# Substitutions in an antibody against a DUF5659 protein

The starting design is an antibody Fv that sits across a helix and a strand of its target, a DUF5659 domain-containing protein from Bacillales.

Target: MKEHDHFLIEKDQIDELLNDGFSIGGVSENLEGTFVRFQKEAETFTLHLESPDARKYFAFLLKQRAASASSESLS

Starting design: VH: EVKLVESGGGLVKLGGSLKLSCAASGFALYDYYMSWVRQTPEKRLELVAAISSDGSATYYPDTVKGLFTISRDNAKNTLYLQMSRLKSEDTALYYCTRLDPGPSNTYEMAYWGQGTSVTVSS VL: DIVLTQSTSSLSASLGDRVTITCRASQDRRLPASWYQQRPDGTVKLLIYYASNLHSGVPSRFSGSGSGTDYSLTITNLEQEDIATYFCQQEYLFIRYTFGGGTKLEIK

Computed backbone of the complex, before any changes:
Amino acid sequence: MKEHDHFLIEKDQIDELLNDGFSIGGVSENLEGTFVRFQKEAETFTLHLESPDARKYFAFLLKQRAASASSESLS
Amino acid sequence: EVKLVESGGGLVKLGGSLKLSCAASGFALYDYYMSWVRQTPEKRLELVAAISSDGSATYYPDTVKGLFTISRDNAKNTLYLQMSRLKSEDTALYYCTRLDPGPSNTYEMAYWGQGTSVTVSS
Amino acid sequence: DIVLTQSTSSLSASLGDRVTITCRASQDRRLPASWYQQRPDGTVKLLIYYASNLHSGVPSRFSGSGSGTDYSLTITNLEQEDIATYFCQQEYLFIRYTFGGGTKLEIK
Repeated sequence: MKEHDHFLIEKDQIDELLNDGFSIGGVSENLEGTFVRFQKEAETFTLHLESPDARKYFAFLLKQRAASASSESLS
Repeated sequence: EVKLVESGGGLVKLGGSLKLSCAASGFALYDYYMSWVRQTPEKRLELVAAISSDGSATYYPDTVKGLFTISRDNAKNTLYLQMSRLKSEDTALYYCTRLDPGPSNTYEMAYWGQGTSVTVSS
Repeated sequence: DIVLTQSTSSLSASLGDRVTITCRASQDRRLPASWYQQRPDGTVKLLIYYASNLHSGVPSRFSGSGSGTDYSLTITNLEQEDIATYFCQQEYLFIRYTFGGGTKLEIK
């Protein structure tokens, strides 16, 4: 119950930043979790992802973005 | 003891400029995000600016974007708010706040100053 | 886009009373509300963050509860120094805040 709510909060934060036009400026990981730097003009947010499912969701988004970028480059 | 003391408020004409200062003591400014919050004559509270601990990122609501500039001098332990092209709706009591990290990527306004009054007259 | 409504703008109570102040958000953004005390001299203090966590130095007679769109602040054993206006606040997204209109507490 608490883990699912924590996942939903973190997932919503990722989705809202991307929907609001932020780009991913950097990613780092350690024992405390995944740290994602989001950037839009002069605004920068470092989002700390602690829940396992949110970290998996974010990793999936990164793979999708990398696949799309590679496809466009080959054209 | 965490202490924040605002200064620089006063009476200013429409279209004028004013620079507010906030002297911090009891903590190192460079460890914290900081913000300015104002209280209107109608008693509404609203954030007007925030700045990251190293000053590399700033945050403004649309109402003051391009008009207000937040800055910090970590060596002097002082936060600033430069206000330009002031309008009557900018009349308010301006508070300096320290933003402390909280759960789930939140930031709480953990400590507030006493405020400095700004009155914009025609 | 979030509006926080404190339906009671003014509240009168006696020393020793238990009072509850309510706050309703127009939408559920999953991030819990915080509560602030503004004393008559203008001094503002954080009381409660993340719906129910007591900020350092706040007396245990203050408590917060709620989730979703409905939040409350409870003060037990009301004391003279509790004369203040109480504001709820919610963080929508990173460093985007909305405040309620405030509830002024008077002691008769």

Numbering is sequential along each chain. Light-chain CDR-L1 lies along the target helix from L8 to E16, while CDR-L3 reaches target L17 and F45. Heavy-chain CDR-H3 spans target Q13 on the helix and H48 on the strand, and CDR-H2 meets target A42 through F45. All structures and changes in binding here are computed, not measured.

1. Would the antibody bind better or worse after heavy-chain S to Y at position 56, S to N at 104 and N to E at 105, plus light-chain F to L at 94? The old residues, in order, graze target A42, hydrogen-bond to Q13, hydrogen-bond to Q13 and H48, and rest on F45. Far worse, by prediction. No reliable pose emerges, possibly because CDR-H3's hydrogen bonding is disturbed.

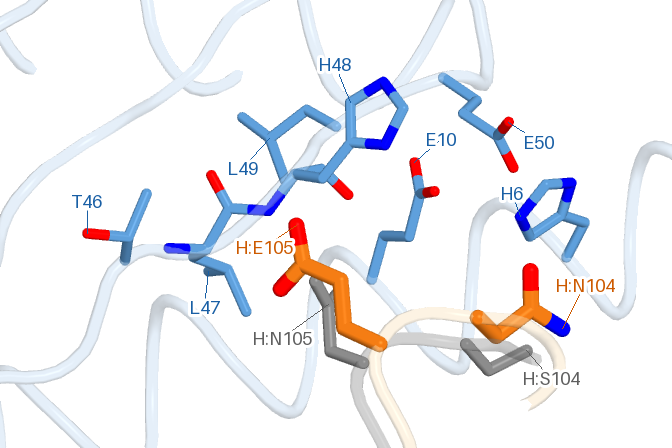
Heavy-chain N to E at 105 and S to N at 104, laid onto the baseline pose, with old side chains gray, new ones orange and target residues, including L47 and H48, blue. Only one of the repeated predictions is pictured each time, with dashes for its possible hydrogen bonds; the text goes by what most predictions agree on, which may be fewer bonds.

2. What happens to affinity with heavy-chain S to K at position 104, plus light-chain R to M at 30 and F to L at 94? Heavy-chain S104 bonds through its backbone to target Q13, light-chain R30 pairs with target D12, and light-chain F94 covers target F45. Predicted affinity falls sharply. The placement is uncertain; lysine may be too long for serine's space.

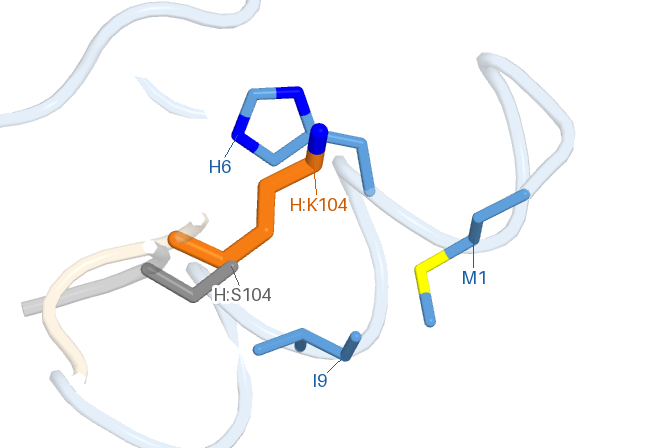
Heavy-chain S to K at 104, with target M1, H6 and I9.

3. True or false: binding suffers with heavy-chain Y to K at position 59, plus light-chain R to G at 29, L to Y at 31 and R to S at 96? The tyrosine lies along target E43 to F45, the leucine skims I9 and Q13, and the arginines pair with E16, D20 and E43. True, modelled binding is much weaker. No clear pose remains, perhaps because less positive charge faces these acids.

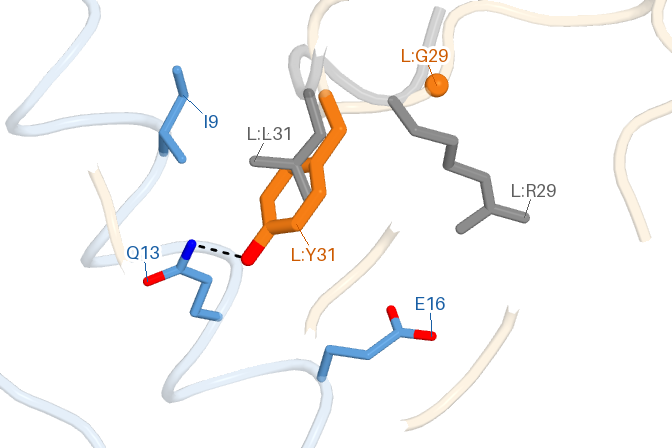
Light-chain L to Y at 31 and R to G at 29, with target I9, Q13 and E16.

4. Should heavy-chain Y to I at position 59, plus light-chain R to V at 30 and F to Y at 94, leave binding intact or change it? Both old rings touch target F45, and the arginine meets L8, I9 and D12. The predicted change is much for the worse. Without a dependable structure, one guess is that the added hydroxyl suits a hydrophobic contact poorly.

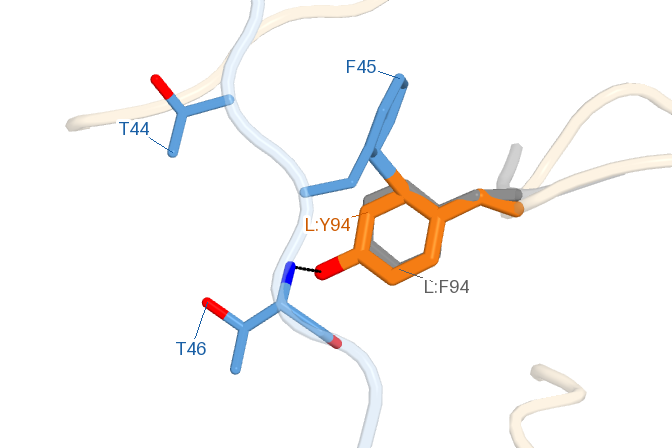
Light-chain F to Y at 94, with target T44, F45 and T46.

5. How would a candidate fare with heavy-chain E to L at position 108 and A to G at 110, plus light-chain R to K at 30? Only the arginine steadily touches the target, at L8, I9 and D12. It is predicted to be on par with the baseline, which stays. Lysine lies against the same residues without the salt bridge, and heavy-chain S104 picks up target I9. That bridge seems dispensable.

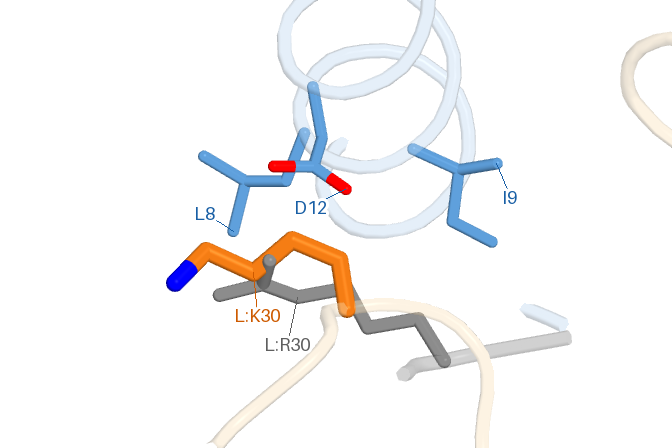
Light-chain R to K at 30, with target L8, I9 and D12.

6. Is heavy-chain Y to F at position 59, with S to K at 104 and N to P at 105, an upgrade? The tyrosine hydrogen-bonds to target T44, the serine to Q13, and the asparagine to Q13 and H48. No, it is a large predicted downgrade, with no settled pose. Proline cannot donate hydrogen bonds and may distort CDR-H3.

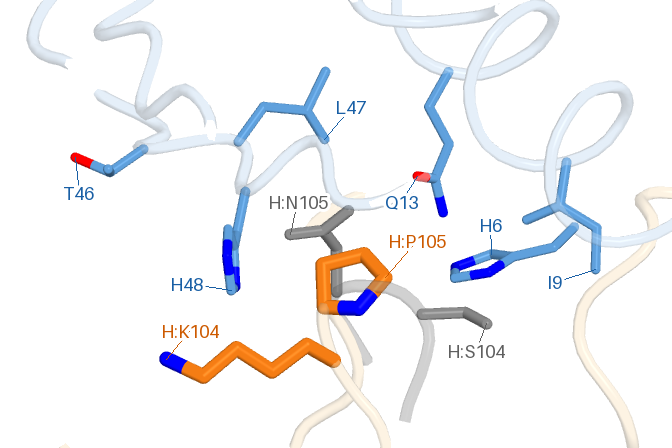
Heavy-chain N to P at 105 and S to K at 104, laid onto the baseline pose near target Q13, L47 and H48.

7. Would binding be better or worse after heavy-chain S to V at position 56, plus light-chain R to G at 30 and Y to W at 92? The serine and tyrosine only brush target A42 and E16 respectively, while the arginine lies on L8 and I9. Much worse, as computed. The new contacts are unclear, but glycine would leave no side chain to cover that hydrophobic patch.

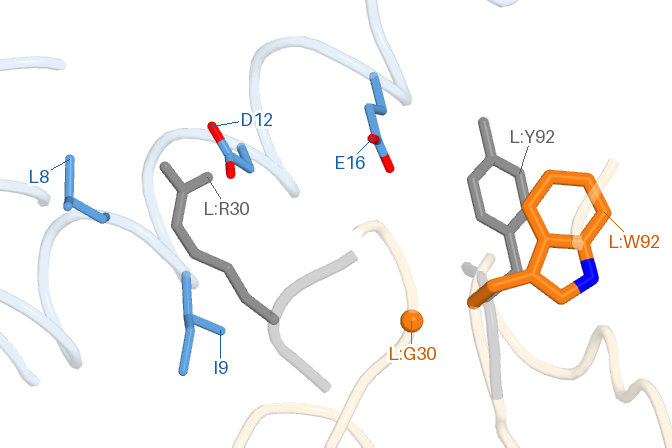
Light-chain R to G at 30 and Y to W at 92, laid onto the baseline pose near target L8, I9, D12 and E16.

8. What happens to affinity with heavy-chain S to D at position 56, T to Y at 58 and Y to L at 59, plus light-chain R to N at 30? These heavy-chain residues line target A42 to F45, and the arginine meets L8, I9 and D12. Expected affinity drops steeply. No trustworthy pose forms; aspartate near target E43 or polar asparagine against L8 could contribute.

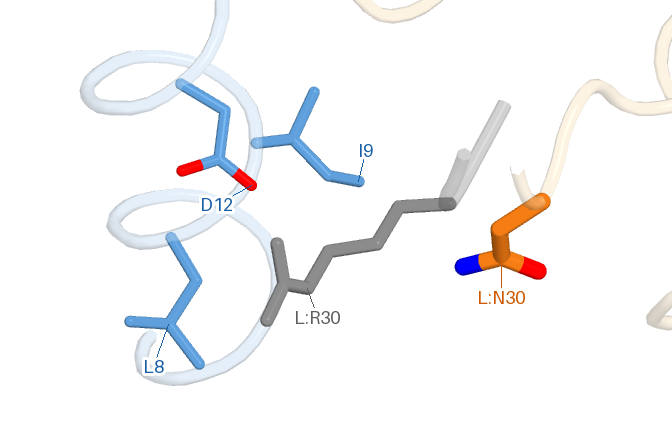
Light-chain R to N at 30, with target L8, I9 and D12.

9. True or false: binding suffers with heavy-chain S to M at position 56 and Y to H at 59, plus light-chain Y to R at 92 and R to Q at 96? The old residues, in order, graze target A42, line E43 to F45, graze E16, and pair with D20 and E43. False; predicted binding improves, and this candidate becomes the baseline. Light-chain R92 takes over the salt bridge to target E16 from light-chain R29, and light-chain F94 gains target L47. Heavy-chain M56 bonds backbone to backbone with target T44. These gains apparently outweigh the loss of steady contact at heavy-chain H59 and light-chain Q96.

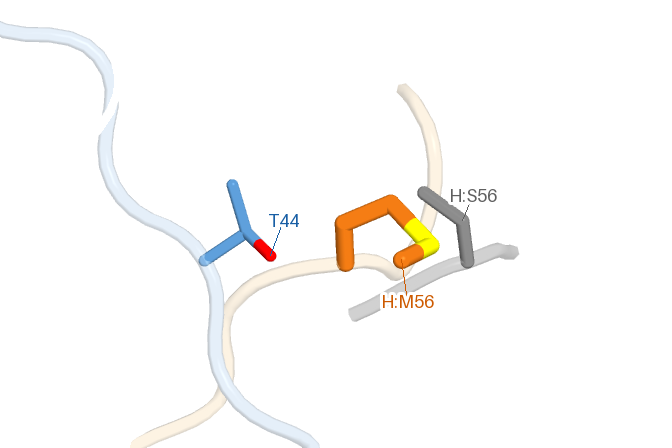
Heavy-chain S to M at 56, with target T44.

10. Should heavy-chain S to R at position 104, plus light-chain R to G at 30 and Y to M at 50, leave binding intact or change it? The serine bonds to target Q13, the arginine meets L8, I9 and D12, and the tyrosine touches M1. Modelled binding changes greatly for the worse. The pose is unresolved, plausibly because arginine crowds the helix while glycine gives up packing.

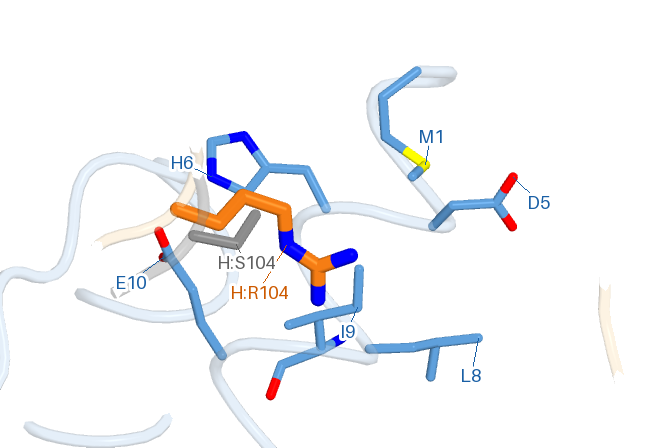
Heavy-chain S to R at 104, laid onto the baseline pose near target H6, I9 and E10.

11. How would a candidate fare with heavy-chain M to V at position 56, plus light-chain L to F at 31 and L to V at 93? The old residues, in order, bond to target T44, skim I9 and Q13, and rest on E16 and L17. Far below the baseline, by prediction. Light-chain F31 and V93 both sit against the helix, but heavy-chain V56 loses the backbone bond and light-chain R30 leaves target I9. These mixed changes do not explain so large a drop.

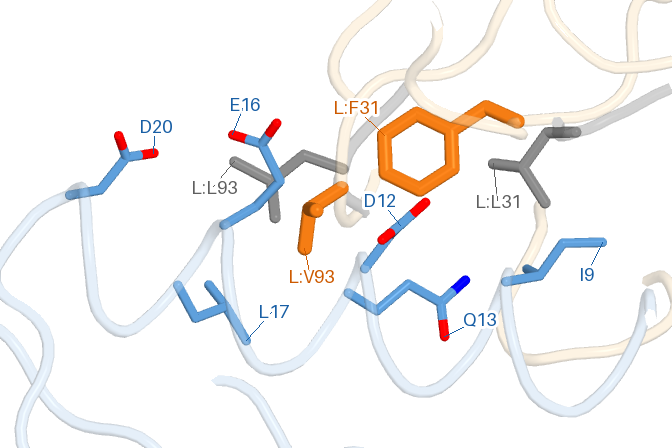
Light-chain L to V at 93 and L to F at 31, with target D12, Q13, E16 and L17.

12. Is heavy-chain N to D at position 105, with light-chain P to M at 32 and F to P at 94, an upgrade? The asparagine links target Q13 and H48, the proline touches M1, and the phenylalanine covers F45 to L47. No, it is a severe computed downgrade, lacking a reliable pose. Aspartate's side chain cannot donate hydrogen bonds, and proline probably cannot replace the aromatic surface.

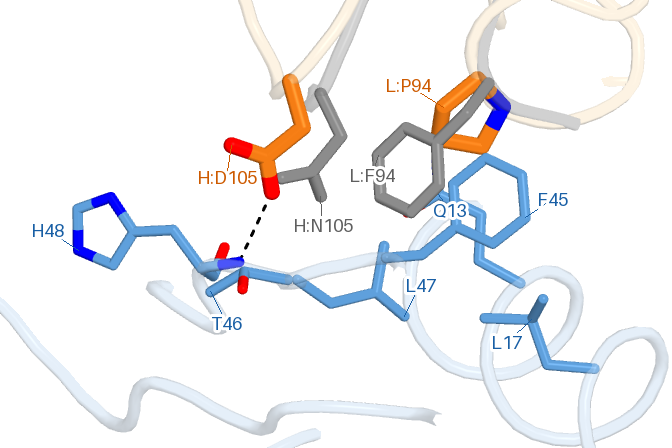
Heavy-chain N to D at 105 and light-chain F to P at 94, with target Q13, F45 and H48.

13. Would binding be better or worse after heavy-chain T to Y at position 58, plus light-chain Y to N at 50, L to T at 93 and F to M at 94? The old residues, in order, graze target E43, touch M1, rest on E16 and L17, and cover F45 to L47. Worse, the prediction suggests. Heavy-chain Y58 leans on target E43 and light-chain T93 hydrogen-bonds to target E16. However, light-chain N50 releases target M1, and light-chain M94 trades target T46 and L47 for L17. Reduced hydrophobic coverage may be the cost.

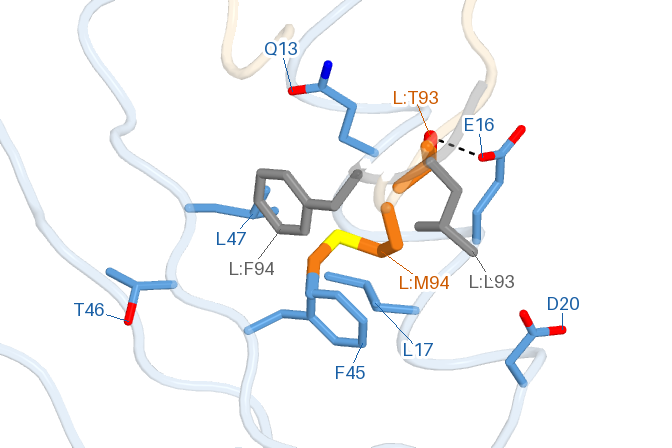
Light-chain F to M at 94 and L to T at 93, with target E16, L17, F45 and L47.

14. What happens to affinity with heavy-chain M to K at position 56 and N to H at 105, plus light-chain R to Y at 92 and F to L at 94? The old residues, in order, bond to target T44, link Q13 and H48, pair with E16, and cover F45 to L47. Predicted affinity plunges. The placement is uncertain, though tyrosine cannot keep the salt bridge and histidine may fit asparagine's site poorly.

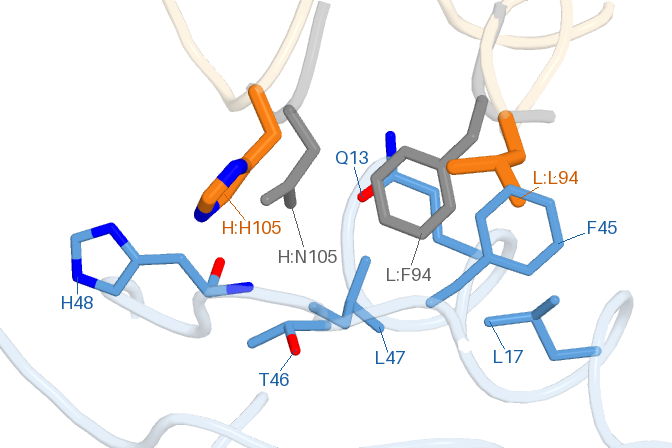
Heavy-chain N to H at 105 and light-chain F to L at 94, laid onto the baseline pose near target Q13, F45 and H48.

15. True or false: binding suffers with heavy-chain S to D at position 104, plus light-chain R to N at 92 and F to I at 94? These positions meet target Q13, E16 and the strand, respectively. True, expected binding is far weaker. No firm pose emerges; adding negative charge and removing positive charge probably suits the acidic helix badly.

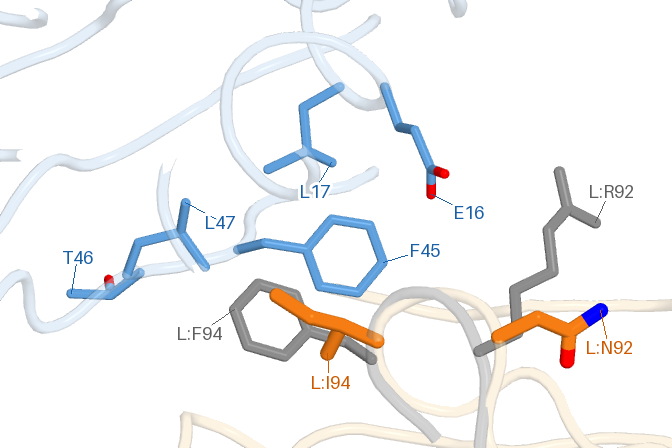
Light-chain F to I at 94 and R to N at 92, with target E16, L17 and F45.

16. Should heavy-chain M to S at position 56, plus light-chain R to P at 30 and A to L at 51, leave binding intact or change it? The methionine's backbone bonds to target T44, the arginine meets L8, I9 and D12, and the alanine has no steady contact. Predicted binding changes greatly for the better, making this the baseline. Light-chain P30 rests on target L8, I9 and D12, and light-chain L51 reaches target D5. Heavy-chain S56 disengages, but heavy-chain S104 gains hydrogen bonds to target E10 and E50. Together the substitutions may seat CDR-H3 more snugly.

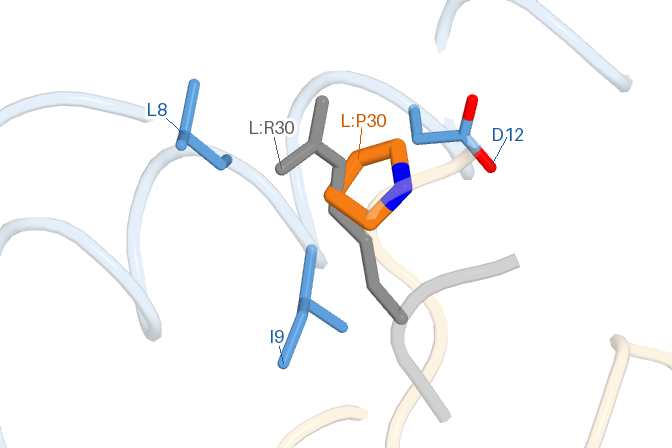
Light-chain R to P at 30, with target L8, I9 and D12.

Candidate 16 is the best overall, predicted to bind far better than the start. It carries heavy-chain H59 and light-chain P30, L51, R92 and Q96, with heavy-chain position 56 back to serine.

Final design: VH: EVKLVESGGGLVKLGGSLKLSCAASGFALYDYYMSWVRQTPEKRLELVAAISSDGSATHYPDTVKGLFTISRDNAKNTLYLQMSRLKSEDTALYYCTRLDPGPSNTYEMAYWGQGTSVTVSS VL: DIVLTQSTSSLSASLGDRVTITCRASQDRPLPASWYQQRPDGTVKLLIYYLSNLHSGVPSRFSGSGSGTDYSLTITNLEQEDIATYFCQQERLFIQYTFGGGTKLEIK

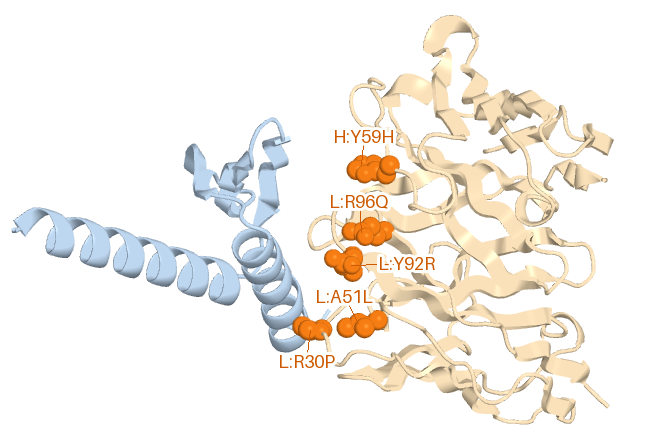
The final complex, with the target pale blue, the antibody pale orange and side chains that differ from the start as orange spheres.

The predictions favor small, neutral polar residues in CDR-H3: heavy-chain S104 bonding to target H6, E10, Q13 and E50, and heavy-chain N105 linking target Q13 to H48. They also favor hydrophobic light-chain L93 and aromatic F94 over the patch formed by target L17, F22, F45 and L47. Every candidate altering these antibody positions fares worse, although no substitution is tested alone.

Along the helix, the favored design sets light-chain R29 and R92 against target D12 and E16, and uses light-chain P30, Y50 and L51 for packing near the target's N-terminus. Light-chain position 30 appears to need packing more than charge, while the contacts of CDR-H2 and light-chain R96 look expendable. The predictions argue against bulk or charge at heavy-chain 104 and 105, glycine at light-chain 30, and replacing light-chain F94.